Student: The target is the transcriptional regulator BetI from Thalassovita.

Target sequence: MKEQMTFDPKRRAWLQAMAEHVLREGLRDASLRPLARAAGTSDRMLIYHFGSKDGVISALLLHLAQALTSHLDEALPSGRAETAVAVVEEVRALMQSDLGQGYMRLWFDILSVAAQADGPHRQAGHVLSDLFEGWLQKRLPDPSQASAILTLYEGVLVMDALDLSARADAALDLLD

Starting minibinder: MPSSMLEIYAEFIASLYPDYGDNEEKVREAVRKFLRKYEPDIDENSEEFDEVVEQLLELVLELQR

Modelled complex:
Amino acid sequence: MKEQMTFDPKRRAWLQAMAEHVLREGLRDASLRPLARAAGTSDRMLIYHFGSKDGVISALLLHLAQALTSHLDEALPSGRAETAVAVVEEVRALMQSDLGQGYMRLWFDILSVAAQADGPHRQAGHVLSDLFEGWLQKRLPDPSQASAILTLYEGVLVMDALDLSARADAALDLLD
Amino acid sequence: MPSSMLEIYAEFIASLYPDYGDNEEKVREAVRKFLRKYEPDIDENSEEFDEVVEQLLELVLELQR
Repeated sequence: MKEQMTFDPKRRAWLQAMAEHVLREGLRDASLRPLARAAGTSDRMLIYHFGSKDGVISALLLHLAQALTSHLDEALPSGRAETAVAVVEEVRALMQSDLGQGYMRLWFDILSVAAQADGPHRQAGHVLSDLFEGWLQKRLPDPSQASAILTLYEGVLVMDALDLSARADAALDLLD
Repeated sequence: MPSSMLEIYAEFIASLYPDYGDNEEKVREAVRKFLRKYEPDIDENSEEFDEVVEQLLELVLELQR
């Protein structure tokens, strides 16, 4: 990942440490203690620097969204693919990697919280969904299908997570 | 909005649009789009929204230099 300019290198280092923790352990617990421990600081220092618990979560999720976007751009072919199936299968295969599995688990944690209440998880879900839609628009043979293919891919992700990949395969047959 | 969160938002926006450089109109549009989504409680028709947009614009442009 290309080094990004920052106004506060200490805050950025904390976010990176918390992101690494979350990719291993998920973000189902709303508590700041595991995040503070990962960053090598205290809950109070996190609140002081990020304004609130919601601020810490919001900042962390934006950091992870940026990291995911960078990883997709680095790992997958640029330019427009021949078929929508090719694009979906490339993302699907990347999600089978160790890093991809971490992001998949995080995504399900985000969805679980977002489904229950408005807050930073729902807002991050909107941002992540928009980023992925934009990424698809640049690569699909028909960019106008990005929202529909994004939605279909979420079903593929769910079926793969349940080890029901034959159903995911059936959904991809509709793209042919 | 705390100044730390404005800085975090600006860093994120700058990372998404490195090609915009110092194009104030494109950067402002990106900032507005982001703020509508990530801070939905701020009324986009309010003076507060416009003030936050200009604060973020300044910070993003600072990072692009």

None of these binders has been made or tested, so every structure and outcome is a prediction.

What happens with I8A, S15V and E58S?

Tutor: This candidate is a far poorer predicted binder. It cannot be placed reliably on the target, so any explanation is tentative. Binder I8 lies against target R11, F50 and A59, and alanine may leave that space unfilled.

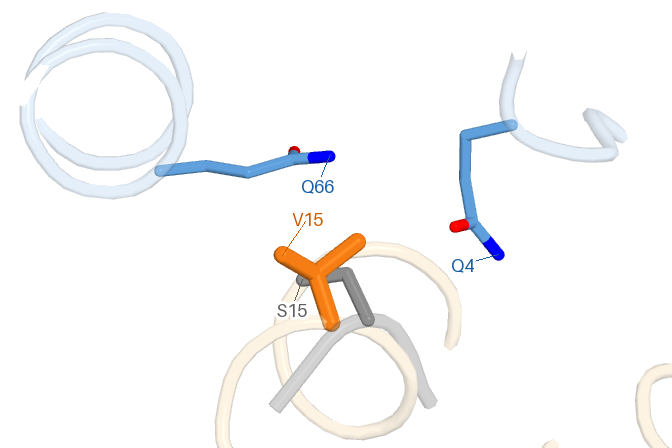
S15V overlaid on the parent's pose near target Q4 and Q66, with the old side chain gray, the new one orange and target residues blue. The close-ups each come from a single predicted structure, whose polar contacts are dashed; only those that persist from model to model count as bonds in the text.

Student: What about M5L, K37R, Y38N and E62F?

Tutor: They are predicted to destabilize the complex greatly. The ring of binder Y38 spans target S58, L62, Q123, A124 and V127, whereas asparagine only grazes that patch. This loss is the likeliest cause, since binder R37 keeps the salt bridge to target D130.

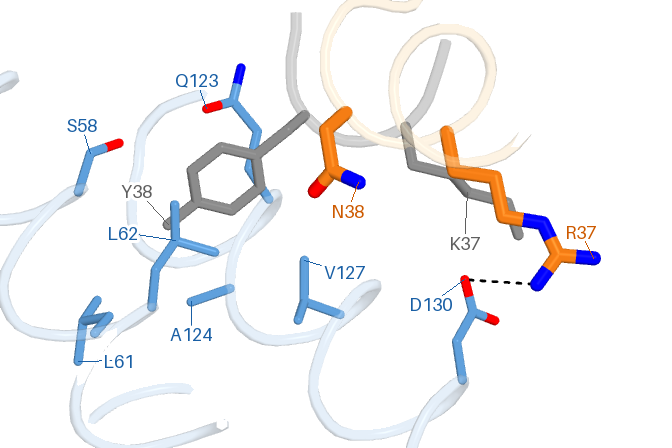
Y38N and K37R near target L62, Q123, V127 and D130.

Student: And P2I, E51D, E58S and Q64N?

Tutor: That gives a better predicted binder, which becomes the parent sequence. Binder P2 only brushes target G51, while isoleucine reaches target F50. The other three positions make no lasting contact, so this hydrophobic pairing may explain the gain, though it is not isolated.

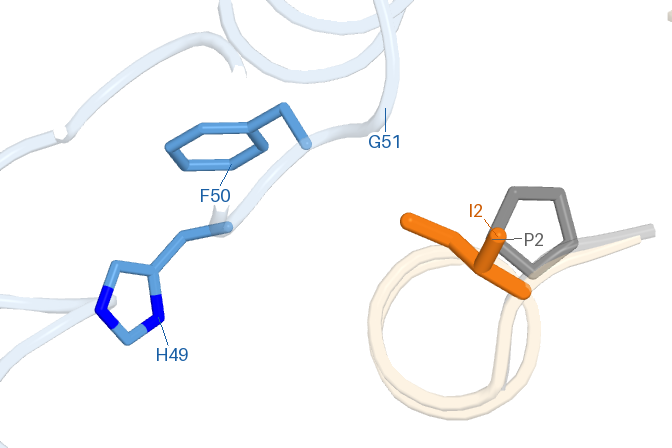
P2I beside target H49, F50 and G51.

Student: How do P18R, K37I and L63Y fare?

Tutor: The complex is predicted to be strongly destabilized. Isoleucine at binder position 37 meets target Q123, H126 and V127 but gives up the salt bridge to D130, probably a bad trade. Binder Y63 touches target M5 and F7 as leucine does, and position 18 stays out of contact.

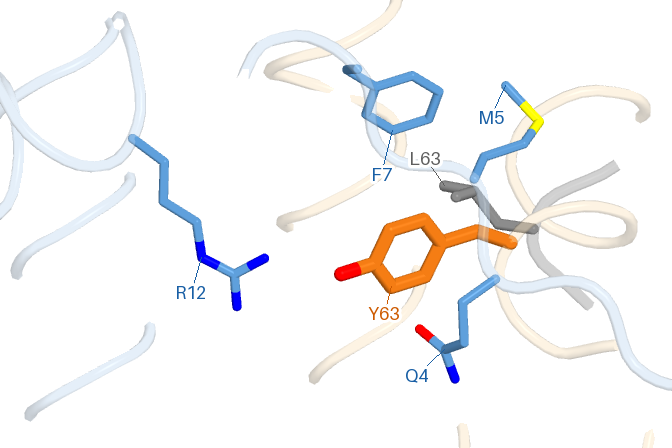
L63Y near target M5 and F7.

Student: What comes of S4A, F12V, S15V and L16M?

Tutor: Together they are predicted to stabilize the complex, and all four enter the parent sequence. The binder settles differently, with A4 against target F50 in place of serine's hydrogen bond to the H49 backbone. Binder V15 adds target T69 and L131, V12 keeps target L62, and M16 keeps target L131. A smaller residue at 12 and a less polar one at 15 may seat the helix better.

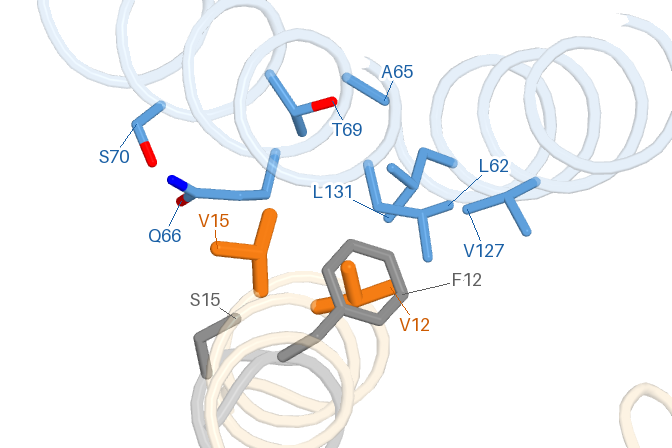
F12V and S15V facing target L62, Q66, T69 and L131.

Student: And L6K, Q55D and L56I?

Tutor: This is a better predicted binder and the new parent sequence. Binder positions 6 and 55 still touch target M5, but D55 adds a salt bridge to target K2, plausibly securing the target's N-terminal loop. Binder I56 has no lasting target contact.

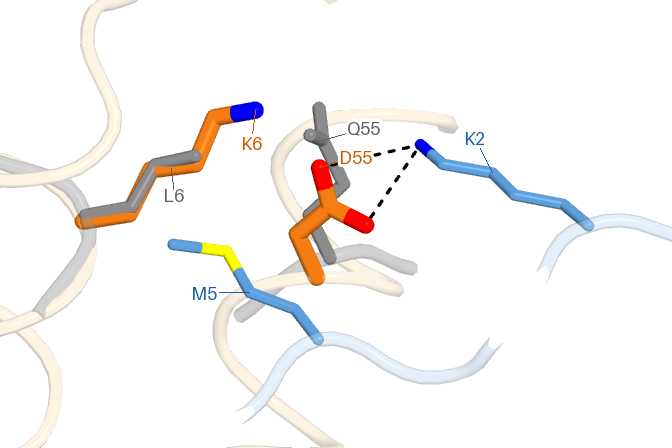
Q55D and L6K with target K2 and M5.

Student: What do I8V, E11M and D55N do?

Tutor: Predicted binding is essentially unchanged, so the parent sequence stays. The salt bridges to target R12 and K2 go, and binder V8 no longer reaches target H63. New hydrogen bonds from binder S58 and E62 to the target's N-terminal loop may compensate. Neither bridge looks indispensable.

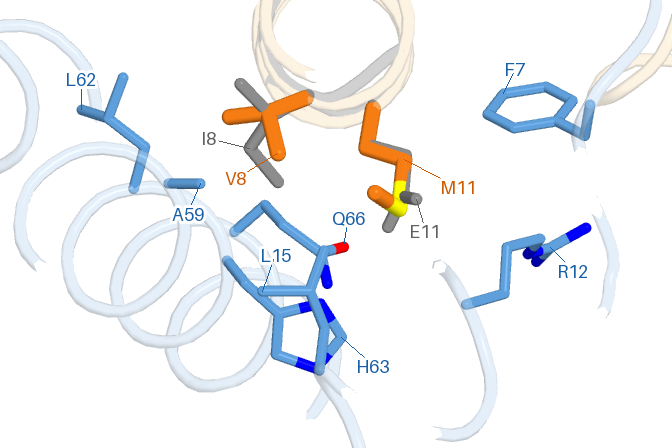
E11M and I8V near target F7, R12, L62 and H63.

Student: How about E11D, V12Y and K37H?

Tutor: They make a much poorer predicted binder. Binder H37 loses the bridge to target D130, and Y12 leaves target V127 and L131 as the binder moves, perhaps because the ring is too bulky for this seating. Binder D11 still pairs with target R12 but lets go of F7 and Q66.

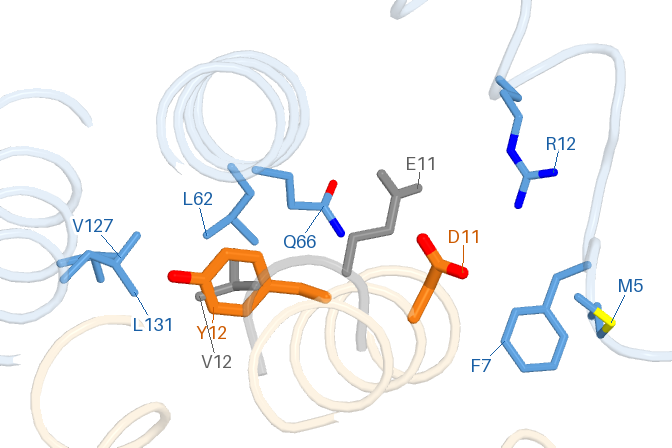
E11D and V12Y near target R12, L62, Q66 and V127.

Student: What follows from K6Q, E11R, S58D and L59F?

Tutor: A large destabilization is predicted. Binder R11 puts a positive charge beside target R12, where glutamate offers a negative one, so repulsion probably contributes. Binder Q6 also loses target M5, and F59 loses target T6.

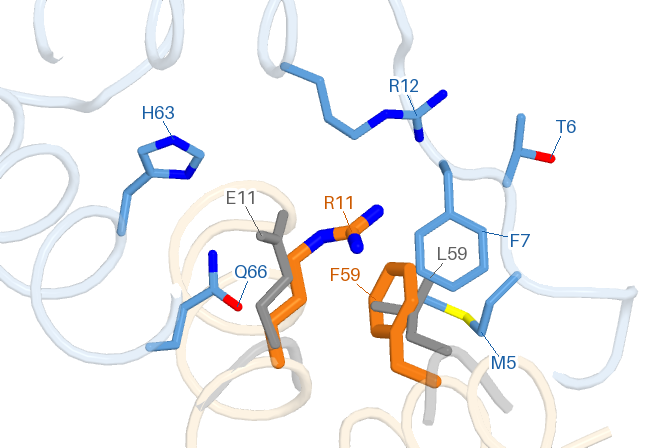
E11R and L59F with target T6, F7 and R12.

Student: And I8L, A10G, K37R and L63I?

Tutor: This candidate is a far poorer predicted binder. Binder L8 exchanges target L62 and H63 for L15, suggesting that side-chain shape matters, and glycine may loosen the first helix. Binder R37 and I63 keep their respective partners, target D130 and F7.

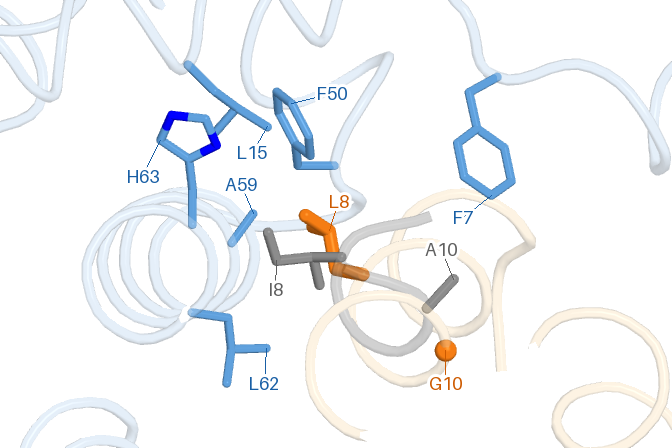
I8L and A10G near target L15, A59, L62 and H63.

Student: What about M5L, V12F, Y38W and D55E?

Tutor: These changes are predicted to destabilize the complex severely. Tryptophan lacks the hydroxyl of binder Y38, and hydrogen bonds to target D130 and the H126 and V127 backbone disappear. The binder repositions, with F12 off target V127 and L131 and E55 away from target K2. Any of these losses could contribute.

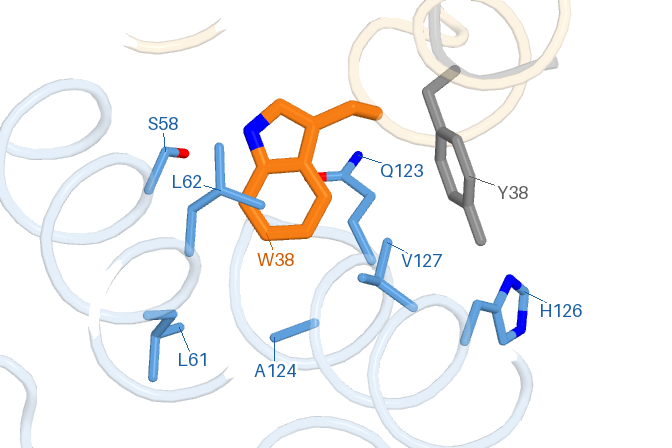
Y38W among target S58, L62, H126 and V127.

Student: How do I8F, E11M, M16L and S58E compare?

Tutor: The result is a much poorer predicted binder. Binder F8 meets target S58 instead of H63, while Y9 loses target L62 and D19 loses its bridge to target K138. E11M removes the bridge to target R12, but it also appears in the candidate with unchanged predicted binding, so the large ring at position 8 is a likelier culprit.

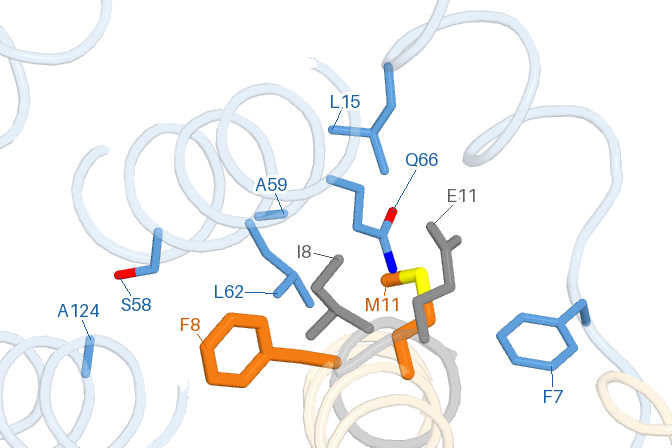
I8F and E11M near target F7, S58, A59 and L62.

Student: And K6M, E7H, A10G and V15T?

Tutor: The prediction is a sharply destabilized complex. Binder E7 pairs with target R11 and hydrogen-bonds to the D8 backbone, whereas histidine drops both and bonds to the target T6 backbone. The missing charge and a flexible glycine may both hurt. Binder M6 and T15 retain their positions' contacts.

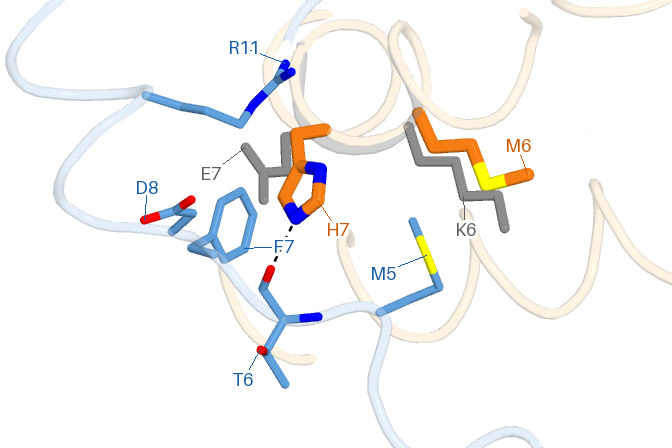
E7H and K6M beside target M5, T6, D8 and R11.

Student: What happens with S3T, E7A and K37L?

Tutor: They yield a far poorer predicted binder. The salt bridges to target R11 and D130 both vanish, and the binder moves. Binder A7 rests on target T6 and F7, and L37 on target Q123 and H126, but these contacts apparently cannot replace the charge pairs.

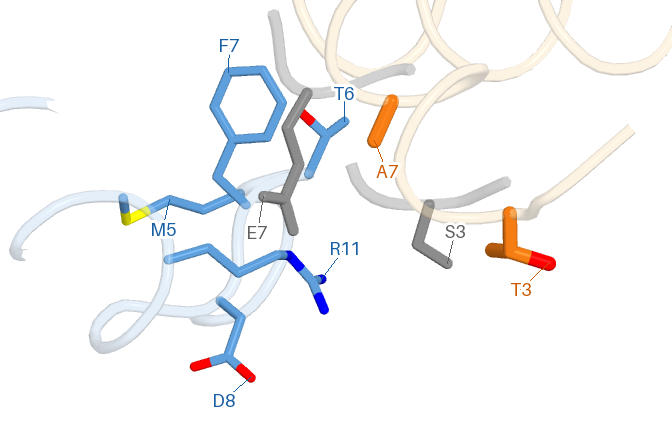
E7A and S3T near target T6, F7 and R11.

Student: And E11D, D51R and L59V?

Tutor: This set is predicted to destabilize the complex. Binder D11 and V59 are shorter than the residues they replace, and both lose target F7, which may explain the decline. The bridge to target R12 survives, while binder D55 parts from target K2.

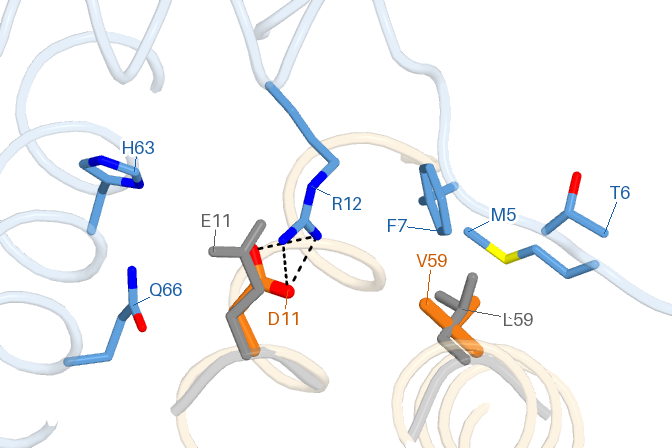
E11D and L59V around target M5, F7 and R12.

Student: Which design comes out best overall?

Tutor: The parent sequence carrying P2I, S4A, L6K, F12V, S15V, L16M, E51D, Q55D, L56I, E58S and Q64N. It is a far better predicted binder than the start, with a confidently modelled interface.

Final sequence: MISAMKEIYAEVIAVMYPDYGDNEEKVREAVRKFLRKYEPDIDENSEEFDDVVEDILSLVLELNR

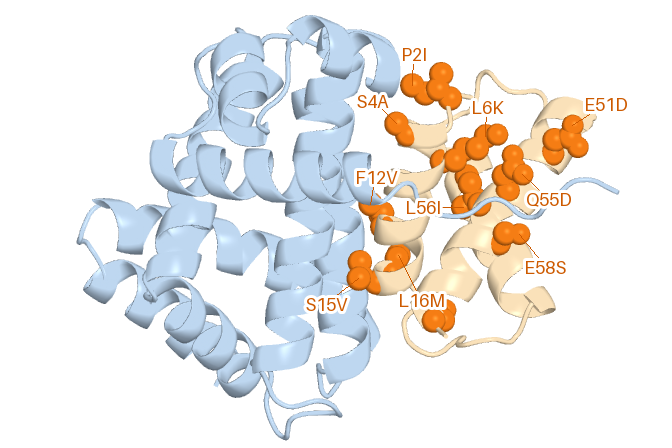
The final complex, with the target pale blue, the binder pale orange and side chains that differ from the start as orange spheres.

Student: What does this target want from a binder?

Tutor: The predictions favor modestly sized hydrophobic side chains along the binder's first helix: I8 against target A59, L62 and H63, V12 against target L62, V127 and L131, and V15 against target Q66 and T69. Binder I2 and A4 cover target F50, while binder E11, L59 and L63 surround target F7.

They also favor matched charges, especially binder E7 with target R11 and binder K37 with target D130, alongside the hydrogen-bonding ring of binder Y38. The bridges to target R12 and K2 seem more negotiable.

Since the changes come in groups, individual roles remain inferences. Still, the predictions argue against aromatic rings at binder positions 8 and 12, glycine at 10, a positive charge at 11, shortening 11 and 59 together, replacing Y38, or removing the charge at 7 or 37.